# Antibody Fv design against UPF0235 protein FJW79_00780

The target is UPF0235 protein FJW79_00780, from Actinomycetota: MAGMALPPEVVAPHPDGVVVTVWVVPGASRDEVVGRHGGALRVRVTAPADGGRANRAAAALVARALGGEGGTVISGRASRRKRVVVAGVSAAAAAMRLQSVIGDG

The starting Fv, numbered sequentially along each chain: VH: QVQLQESGPGLVKPSETLSLTCTVSGGSISVILVYWTWIRQSPGKGLEWIGHIAHNGITYYNPSLKSRLTISIDTSKTQFSLKLSSVTAADTAIYYCVRMDLAEVVQIWGQGTMVTVSS VL: DIQMTQSPSSLSASVGDRVTITCQASQDISDDLNWYQQKPGKAPKLLIYDATSLQTGVPSRFSGSGSGTDFTFTISSLQPEDIATYFCQHDGGGLSAFGGGTKVEIK

Predicted complex (target, then binder):
Amino acid sequence: MAGMALPPEVVAPHPDGVVVTVWVVPGASRDEVVGRHGGALRVRVTAPADGGRANRAAAALVARALGGEGGTVISGRASRRKRVVVAGVSAAAAAMRLQSVIGDG
Amino acid sequence: QVQLQESGPGLVKPSETLSLTCTVSGGSISVILVYWTWIRQSPGKGLEWIGHIAHNGITYYNPSLKSRLTISIDTSKTQFSLKLSSVTAADTAIYYCVRMDLAEVVQIWGQGTMVTVSS
Amino acid sequence: DIQMTQSPSSLSASVGDRVTITCQASQDISDDLNWYQQKPGKAPKLLIYDATSLQTGVPSRFSGSGSGTDFTFTISSLQPEDIATYFCQHDGGGLSAFGGGTKVEIK
Repeated sequence: MAGMALPPEVVAPHPDGVVVTVWVVPGASRDEVVGRHGGALRVRVTAPADGGRANRAAAALVARALGGEGGTVISGRASRRKRVVVAGVSAAAAAMRLQSVIGDG
Repeated sequence: QVQLQESGPGLVKPSETLSLTCTVSGGSISVILVYWTWIRQSPGKGLEWIGHIAHNGITYYNPSLKSRLTISIDTSKTQFSLKLSSVTAADTAIYYCVRMDLAEVVQIWGQGTMVTVSS
Repeated sequence: DIQMTQSPSSLSASVGDRVTITCQASQDISDDLNWYQQKPGKAPKLLIYDATSLQTGVPSRFSGSGSGTDFTFTISSLQPEDIATYFCQHDGGGLSAFGGGTKVEIK
């Protein structure tokens, strides 16, 4: 199927890199990018949903997936839907890397 | 501690350009994940977001003001500024500059400066 | 453009009452909504961010709820020092907009 193009709402330019919309599932068996959840990138993290640990884990996972220098949650800190700024990567490069990570099925 | 102070004329004539500067002390203005922000408050419109500028000069403007608005940043002087052209009485307000930290969710507000547009 | 409709524009309540203020966004803003308190003569103060998260040092009688387009701010037991005007704001990291404000008075 040709559902390979990433929607622009998942990854957008940001002054400090890119901003990625993510849907975070905490307390999972492993850290992984697992596809889409609506207009968000679905990620699973082993960290629990307390003390900001899931946020830091999700931000780090997304940064690694994009080949970025680091990740910071800038919104949705208390909800599953979050926005993460990833430094050191362009929007075009990020979109290409996310497509290869989640596949085009 | 980071502090913000607005400066500029308190009285501006109609059709002229309102020009304000926010001076940042106690820290650098060249920081990531911070929006340097202008907000105004008038009796008729309450709080109104004017716009942001990031350290690298990327701006976001209120669409209703965009055609008259320029926000600039000068990292060497640790200042950011607002210019609003063709002012009318509707632009009379208290103008605030604000440092908005997106990562730590900390806001630092200037004290505000009153600008009156009058003949 | 996202418009924020805040209601009521003013209210009067007794000490100890539960106070509720609402904001409606013209389109889905997820949880990118802040609540501010402004006392006379002062700059606004951020109370709640991300719709439900209480800022450090803010009393627990203040709370926020909602997502999408409909948001609620609550003072569970109004205190005399809570006389102020309250504002909602959409701030998603790009454009932003404030609601019209709610003036809260005692009695």

All structures and binding outcomes here are computational predictions, and none has been measured experimentally.

## Heavy-chain loops near target P15, D16 and I74

Q: Quick sanity check on heavy-chain L33F: gain, loss, or wash?

A: A large predicted loss. In CDR-H1, L33 packs against target D16, T72 and V85 and hydrogen-bonds to D16 through the backbone. With phenylalanine, the complex can no longer be modelled reliably. The rigid ring is probably too bulky for the space leucine fills.

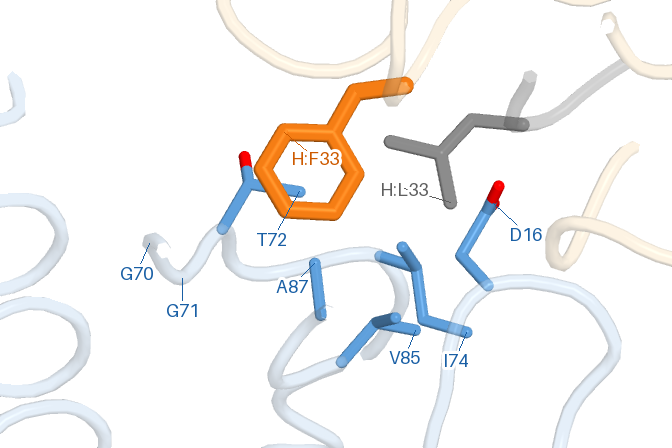
Heavy-chain L33F near target D16, T72 and V85, with the old side chain gray, the new one orange and target residues blue. Here and below, any dashes link polar atoms that lie close in one sampled model; a bond that most other predictions lack is treated as absent in the text.

Q: Would heavy-chain H55Y with L102I hurt how this binder sticks to the target?

A: Yes, the pair is predicted to hurt badly. H55 in CDR-H2 hydrogen-bonds to target D16, while L102 in CDR-H3 rests against target I74 and makes a backbone hydrogen bond to R77. The variant has no dependable bound structure, and this comparison cannot say which substitution is responsible.

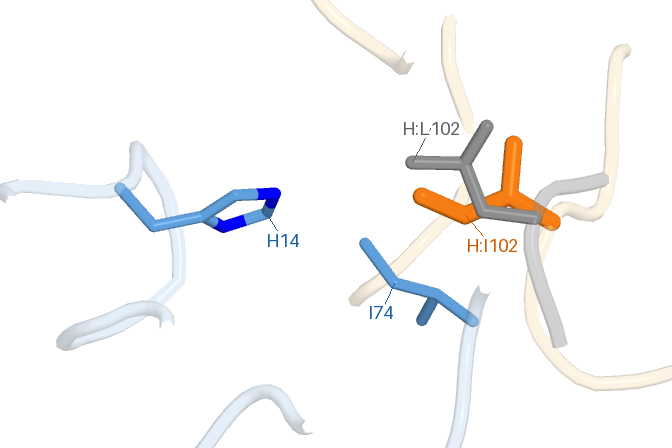
Heavy-chain L102I with target H14 and I74.

Q: True or false: heavy-chain A54S strengthens binding to the target.

A: False; predicted binding is essentially unchanged. Serine sits against target P15 as alanine does, although heavy-chain Y60 loses its contact with that proline. The added hydroxyl seems to offer little beside a nonpolar ring. The template keeps A54.

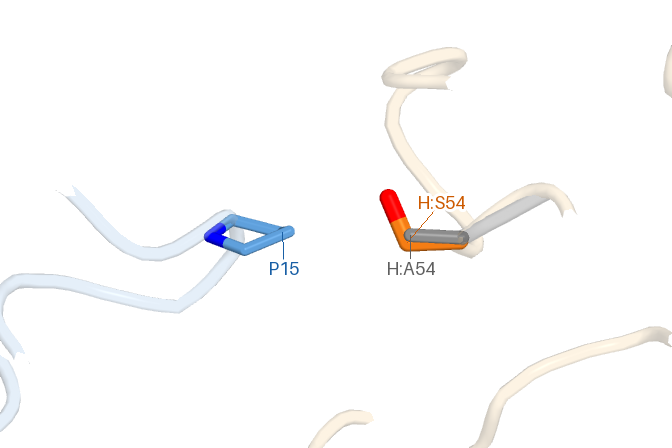
Heavy-chain A54S with target P15.

Q: How does predicted affinity change with heavy-chain I32L?

A: It holds steady. Both isomers lie against target D16 from CDR-H1, so the branching of this side chain appears unimportant. Elsewhere, light-chain D50 drops a hydrogen bond to the target's G76 backbone at no evident cost. The template keeps I32.

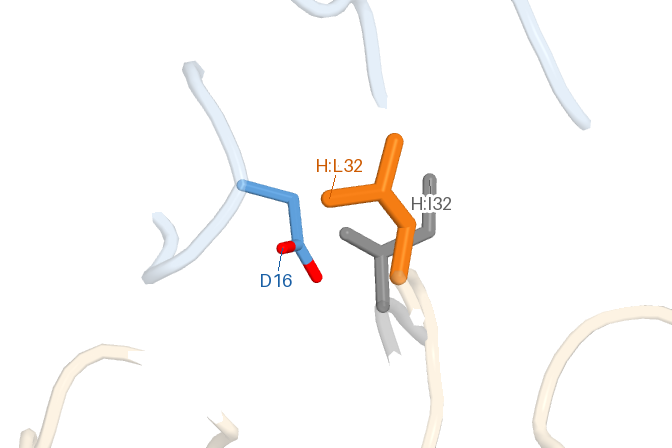
Heavy-chain I32L with target D16.

## Around target R81, R83 and the P13–D16 stretch

Q: Does the light-chain S30Y variant show enhanced affinity over the template?

A: Yes, predicted affinity is enhanced. S30 in CDR-L1 only grazes target R81, whereas tyrosine packs against it. An aromatic ring suits arginine's long carbon chain and flat, charged tip, which plausibly explains the gain. Y30 joins the template.

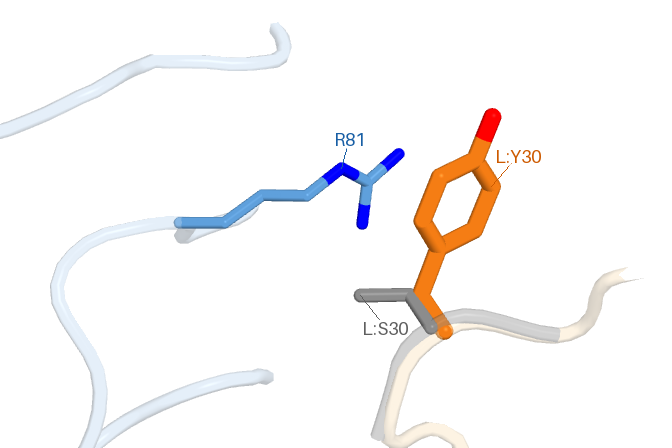
Light-chain S30Y with target R81.

Q: Is complex formation with the target favoured or disfavoured by heavy-chain N56T?

A: Neither, in the prediction. N56 in CDR-H2 hydrogen-bonds to the backbone of target P15, and the shorter threonine hardly reaches that residue. The bond seems dispensable, perhaps because water can satisfy the same groups. The template keeps N56.

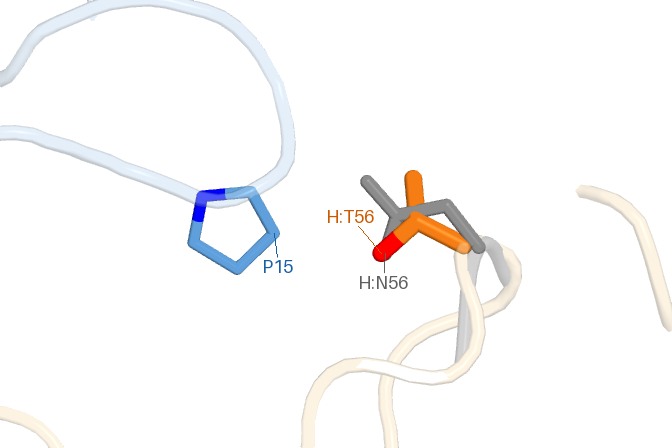
Heavy-chain N56T with target P15.

Q: Is light-chain G92L a gain, a loss, or a wash?

A: A predicted wash. G92 in CDR-L3 makes a backbone hydrogen bond to target R83. Leucine gives this up and finds no lasting contact of its own, suggesting that the bond contributes little. The template keeps G92.

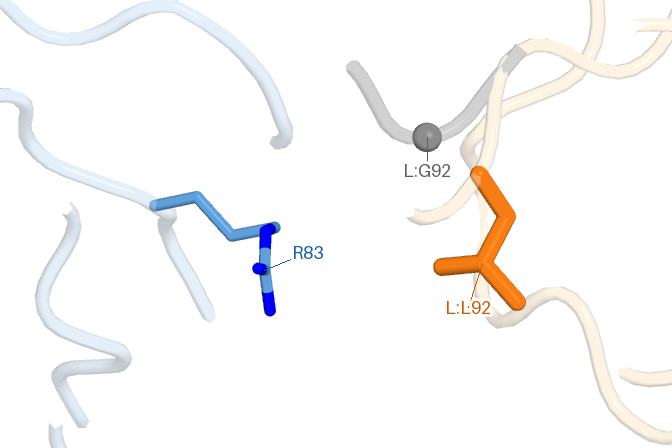
Light-chain G92L with target R83.

Q: Would heavy-chain I32K with light-chain G94Y hurt the binder's hold on the target?

A: No, they are predicted to help. Lysine lies against target D16 as isoleucine does; its charge could complement the aspartate, though no salt bridge appears. In CDR-L3, G94 has no stable contact, while tyrosine reaches the backbone of target P13 with a hydrogen bond. Either substitution could be contributing, and both enter the template.

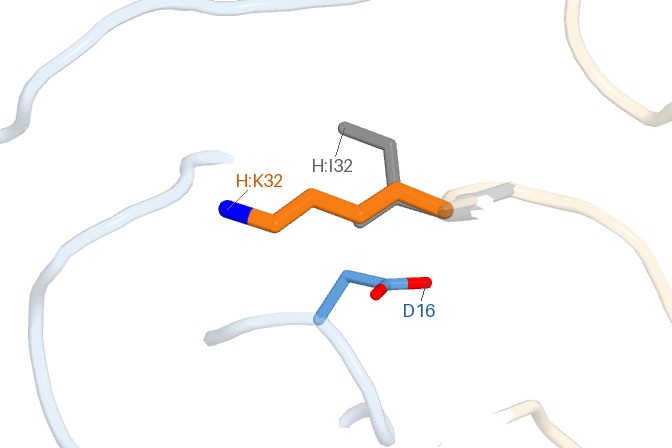
Heavy-chain I32K with target D16.

## Light-chain contacts across the target face

Q: True or false: light-chain D32F with D50S strengthens binding to the target.

A: False; predicted binding gets much weaker. D32 in CDR-L1 forms a salt bridge with target R83. D50 in CDR-L2 forms another with R77, packs against S75 and hydrogen-bonds to the backbone of G76 and R77. Without them, no credible complex emerges. Removing two negative charges from beside these arginines is a likely cause, although the phenylalanine's bulk could also matter.

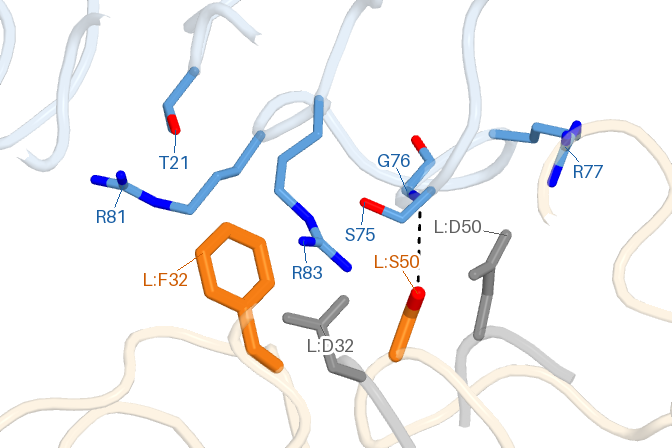
Light-chain D32F and D50S near target S75, G76, R77, R81 and R83.

Q: Describe the change in predicted affinity resulting from light-chain G93V.

A: Predicted affinity rises. Glycine at this CDR-L3 position makes no sustained contact, but valine nestles against target V19 and R83, probably covering nonpolar surface on both. Neighbouring light-chain G92 loses its backbone hydrogen bond to R83, which already looked expendable in G92L. V93 is carried into the template.

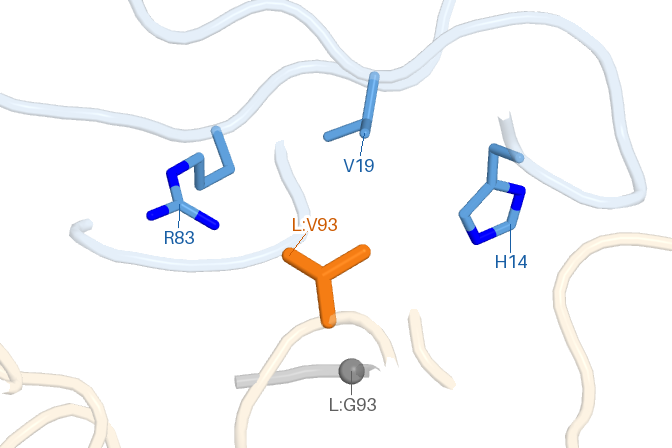
Light-chain G93V with target H14, V19 and R83.

Q: Does the variant with light-chain Y30S and Y94G show enhanced affinity over the template?

A: No, predicted affinity is diminished. Restoring the starting residues reduces the packing on target R81 to a glancing touch and removes the hydrogen bond to the target's P13 backbone. This agrees with the earlier benefit of Y30, but leaves the separate value of Y94 unsettled. Both tyrosines stay.

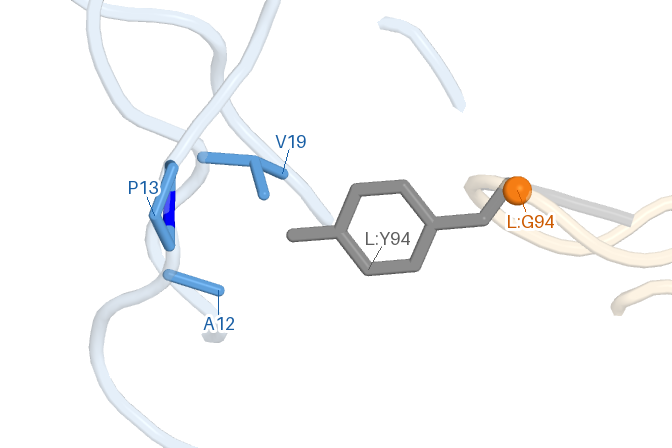
Light-chain Y94G with target A12, P13 and V19.

## CDR-H1 and CDR-H2 at target P15 and D16

Q: Is complex formation favoured or disfavoured by heavy-chain H55T?

A: Neither; predicted formation is about the same. Threonine loses histidine's hydrogen bond to target D16 and makes no persistent contact, and heavy-chain K32 also stops packing against D16. These contacts seem to carry little weight, so losing the histidine's bond is unlikely by itself to explain the result of H55Y with L102I. The template keeps H55.

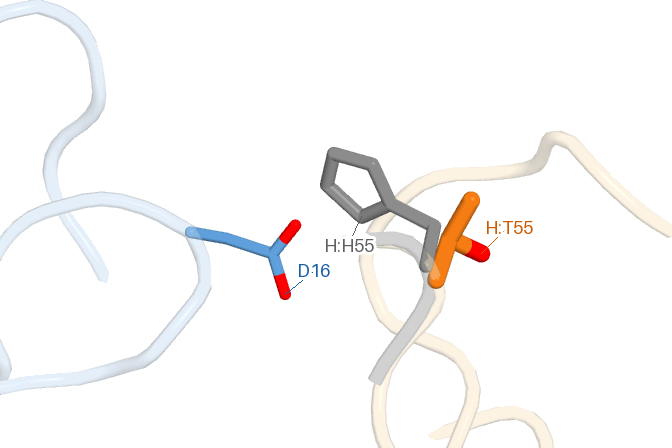
Heavy-chain H55T with target D16.

Q: Quick check on heavy-chain L33G: gain, loss, or wash?

A: A large predicted loss. The backbone hydrogen bond to target D16 survives, but the packing against D16, T72 and V85 disappears with the side chain. Taken with L33F, this suggests a closely fitted hydrophobic site that glycine leaves empty and phenylalanine overfills. L33 stays.

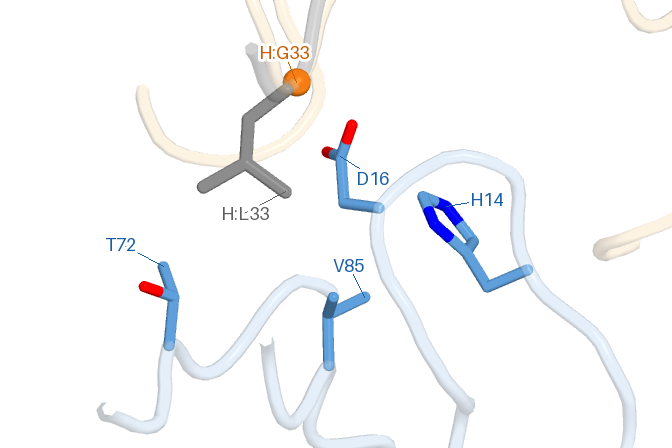
Heavy-chain L33G with target H14, D16, T72 and V85.

Q: Would heavy-chain I58R with light-chain Y30A hurt how this binder sticks to the target?

A: Yes, they are predicted to hurt. Arginine in CDR-H2 still packs against target P15, alanine still contacts target R81, and heavy-chain N56 gains packing on P15, so the contacts alone do not explain the drop. Alanine may cover too little of R81, or a charge may be unwelcome beside the proline. Neither substitution is kept.

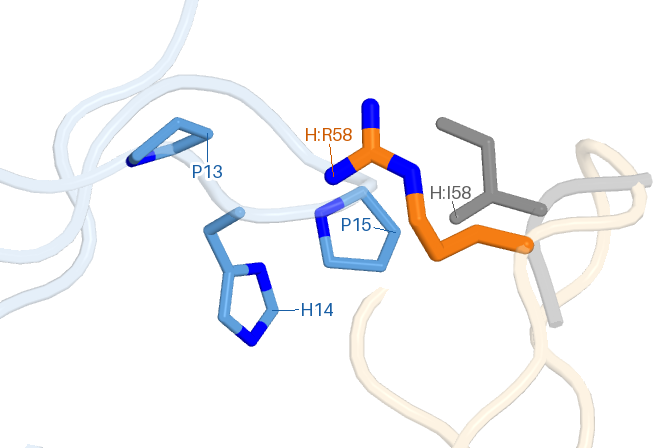
Heavy-chain I58R with target P13, H14 and P15.

## Hydrophobic contacts at target I74 and P15

Q: True or false: heavy-chain L102I on its own strengthens binding.

A: False; predicted binding is essentially unchanged. Isoleucine preserves both the packing on target I74 and the backbone hydrogen bond to R77. This points to H55Y, perhaps through its larger ring, as the trouble in the earlier pair, although the template has since changed and H55Y is never tested alone. The template keeps L102.

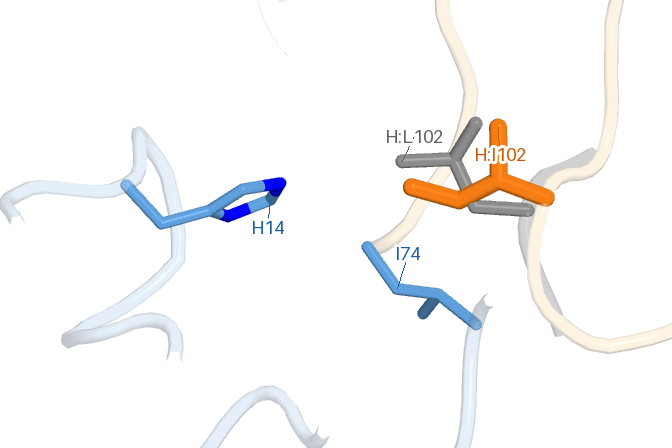
Heavy-chain L102I with target H14 and I74.

Q: What happens to predicted affinity with heavy-chain I58V?

A: It holds steady. Valine is one carbon shorter than isoleucine yet still lies against target P15, so a smaller branched, nonpolar side chain appears sufficient. The template keeps I58.

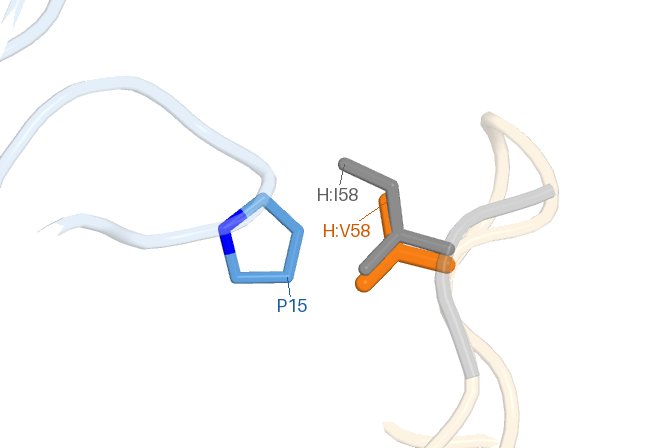
Heavy-chain I58V with target P15.

Q: Does the variant with heavy-chain L102F and light-chain Y49F show enhanced affinity over the template?

A: No, predicted affinity is comparable. F102 retains leucine's contacts with target I74 and R77, suggesting room for a ring here. Light-chain framework position 49 only brushes R77, with or without its hydroxyl. Heavy-chain Y35 loses its hydrogen bond to target H14 with no evident net cost. Neither substitution is kept.

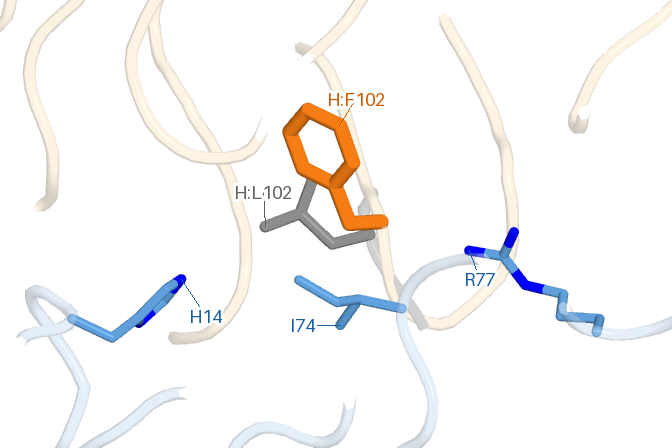
Heavy-chain L102F with target H14, I74 and R77.

## What the target asks of a binder

The best design carries heavy-chain I32K and light-chain S30Y, G93V and G94Y. It is predicted to bind far better than the starting Fv, with a confidently modelled interface.

Its sequence: VH: QVQLQESGPGLVKPSETLSLTCTVSGGSISVKLVYWTWIRQSPGKGLEWIGHIAHNGITYYNPSLKSRLTISIDTSKTQFSLKLSSVTAADTAIYYCVRMDLAEVVQIWGQGTMVTVSS VL: DIQMTQSPSSLSASVGDRVTITCQASQDIYDDLNWYQQKPGKAPKLLIYDATSLQTGVPSRFSGSGSGTDFTFTISSLQPEDIATYFCQHDGVYLSAFGGGTKVEIK

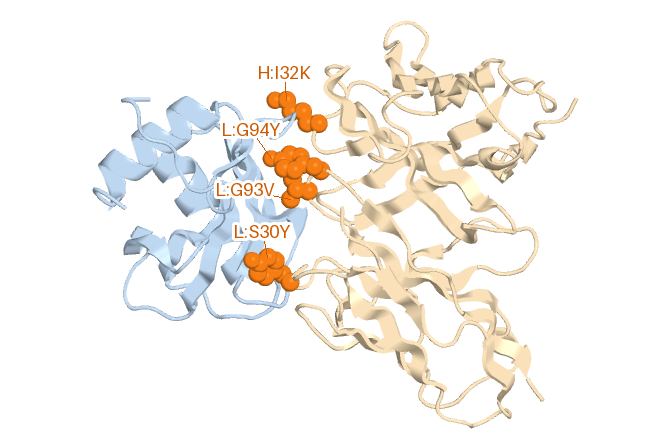
The whole final complex, with the target pale blue, the binder pale orange and side chains that differ from the start as orange spheres.

On the heavy chain, the predictions favour leucine at position 33, fitted against target D16, T72 and V85. Position 102 is more forgiving beside target I74, accepting leucine, isoleucine or phenylalanine. Around target P15 and D16, several modest substitutions are neutral, and the hydrogen bonds from heavy-chain H55 and N56 each appear optional.

On the light chain, they favour tyrosine at 30 against target R81 and valine at 93 against V19 and R83. Y94, reaching the target's P13 backbone, is favoured together with heavy-chain K32, their shares unresolved. The predictions also support keeping light-chain D32 and D50, tested only as a pair; in the best design D50 still bridges to target R77, while D32 no longer shows a steady contact.

The predictions argue against glycine or phenylalanine at heavy-chain 33, replacing both light-chain aspartates at once, and shrinking light-chain Y30. Heavy-chain H55Y and, less clearly, I58R also warrant caution, though each is seen only alongside another substitution.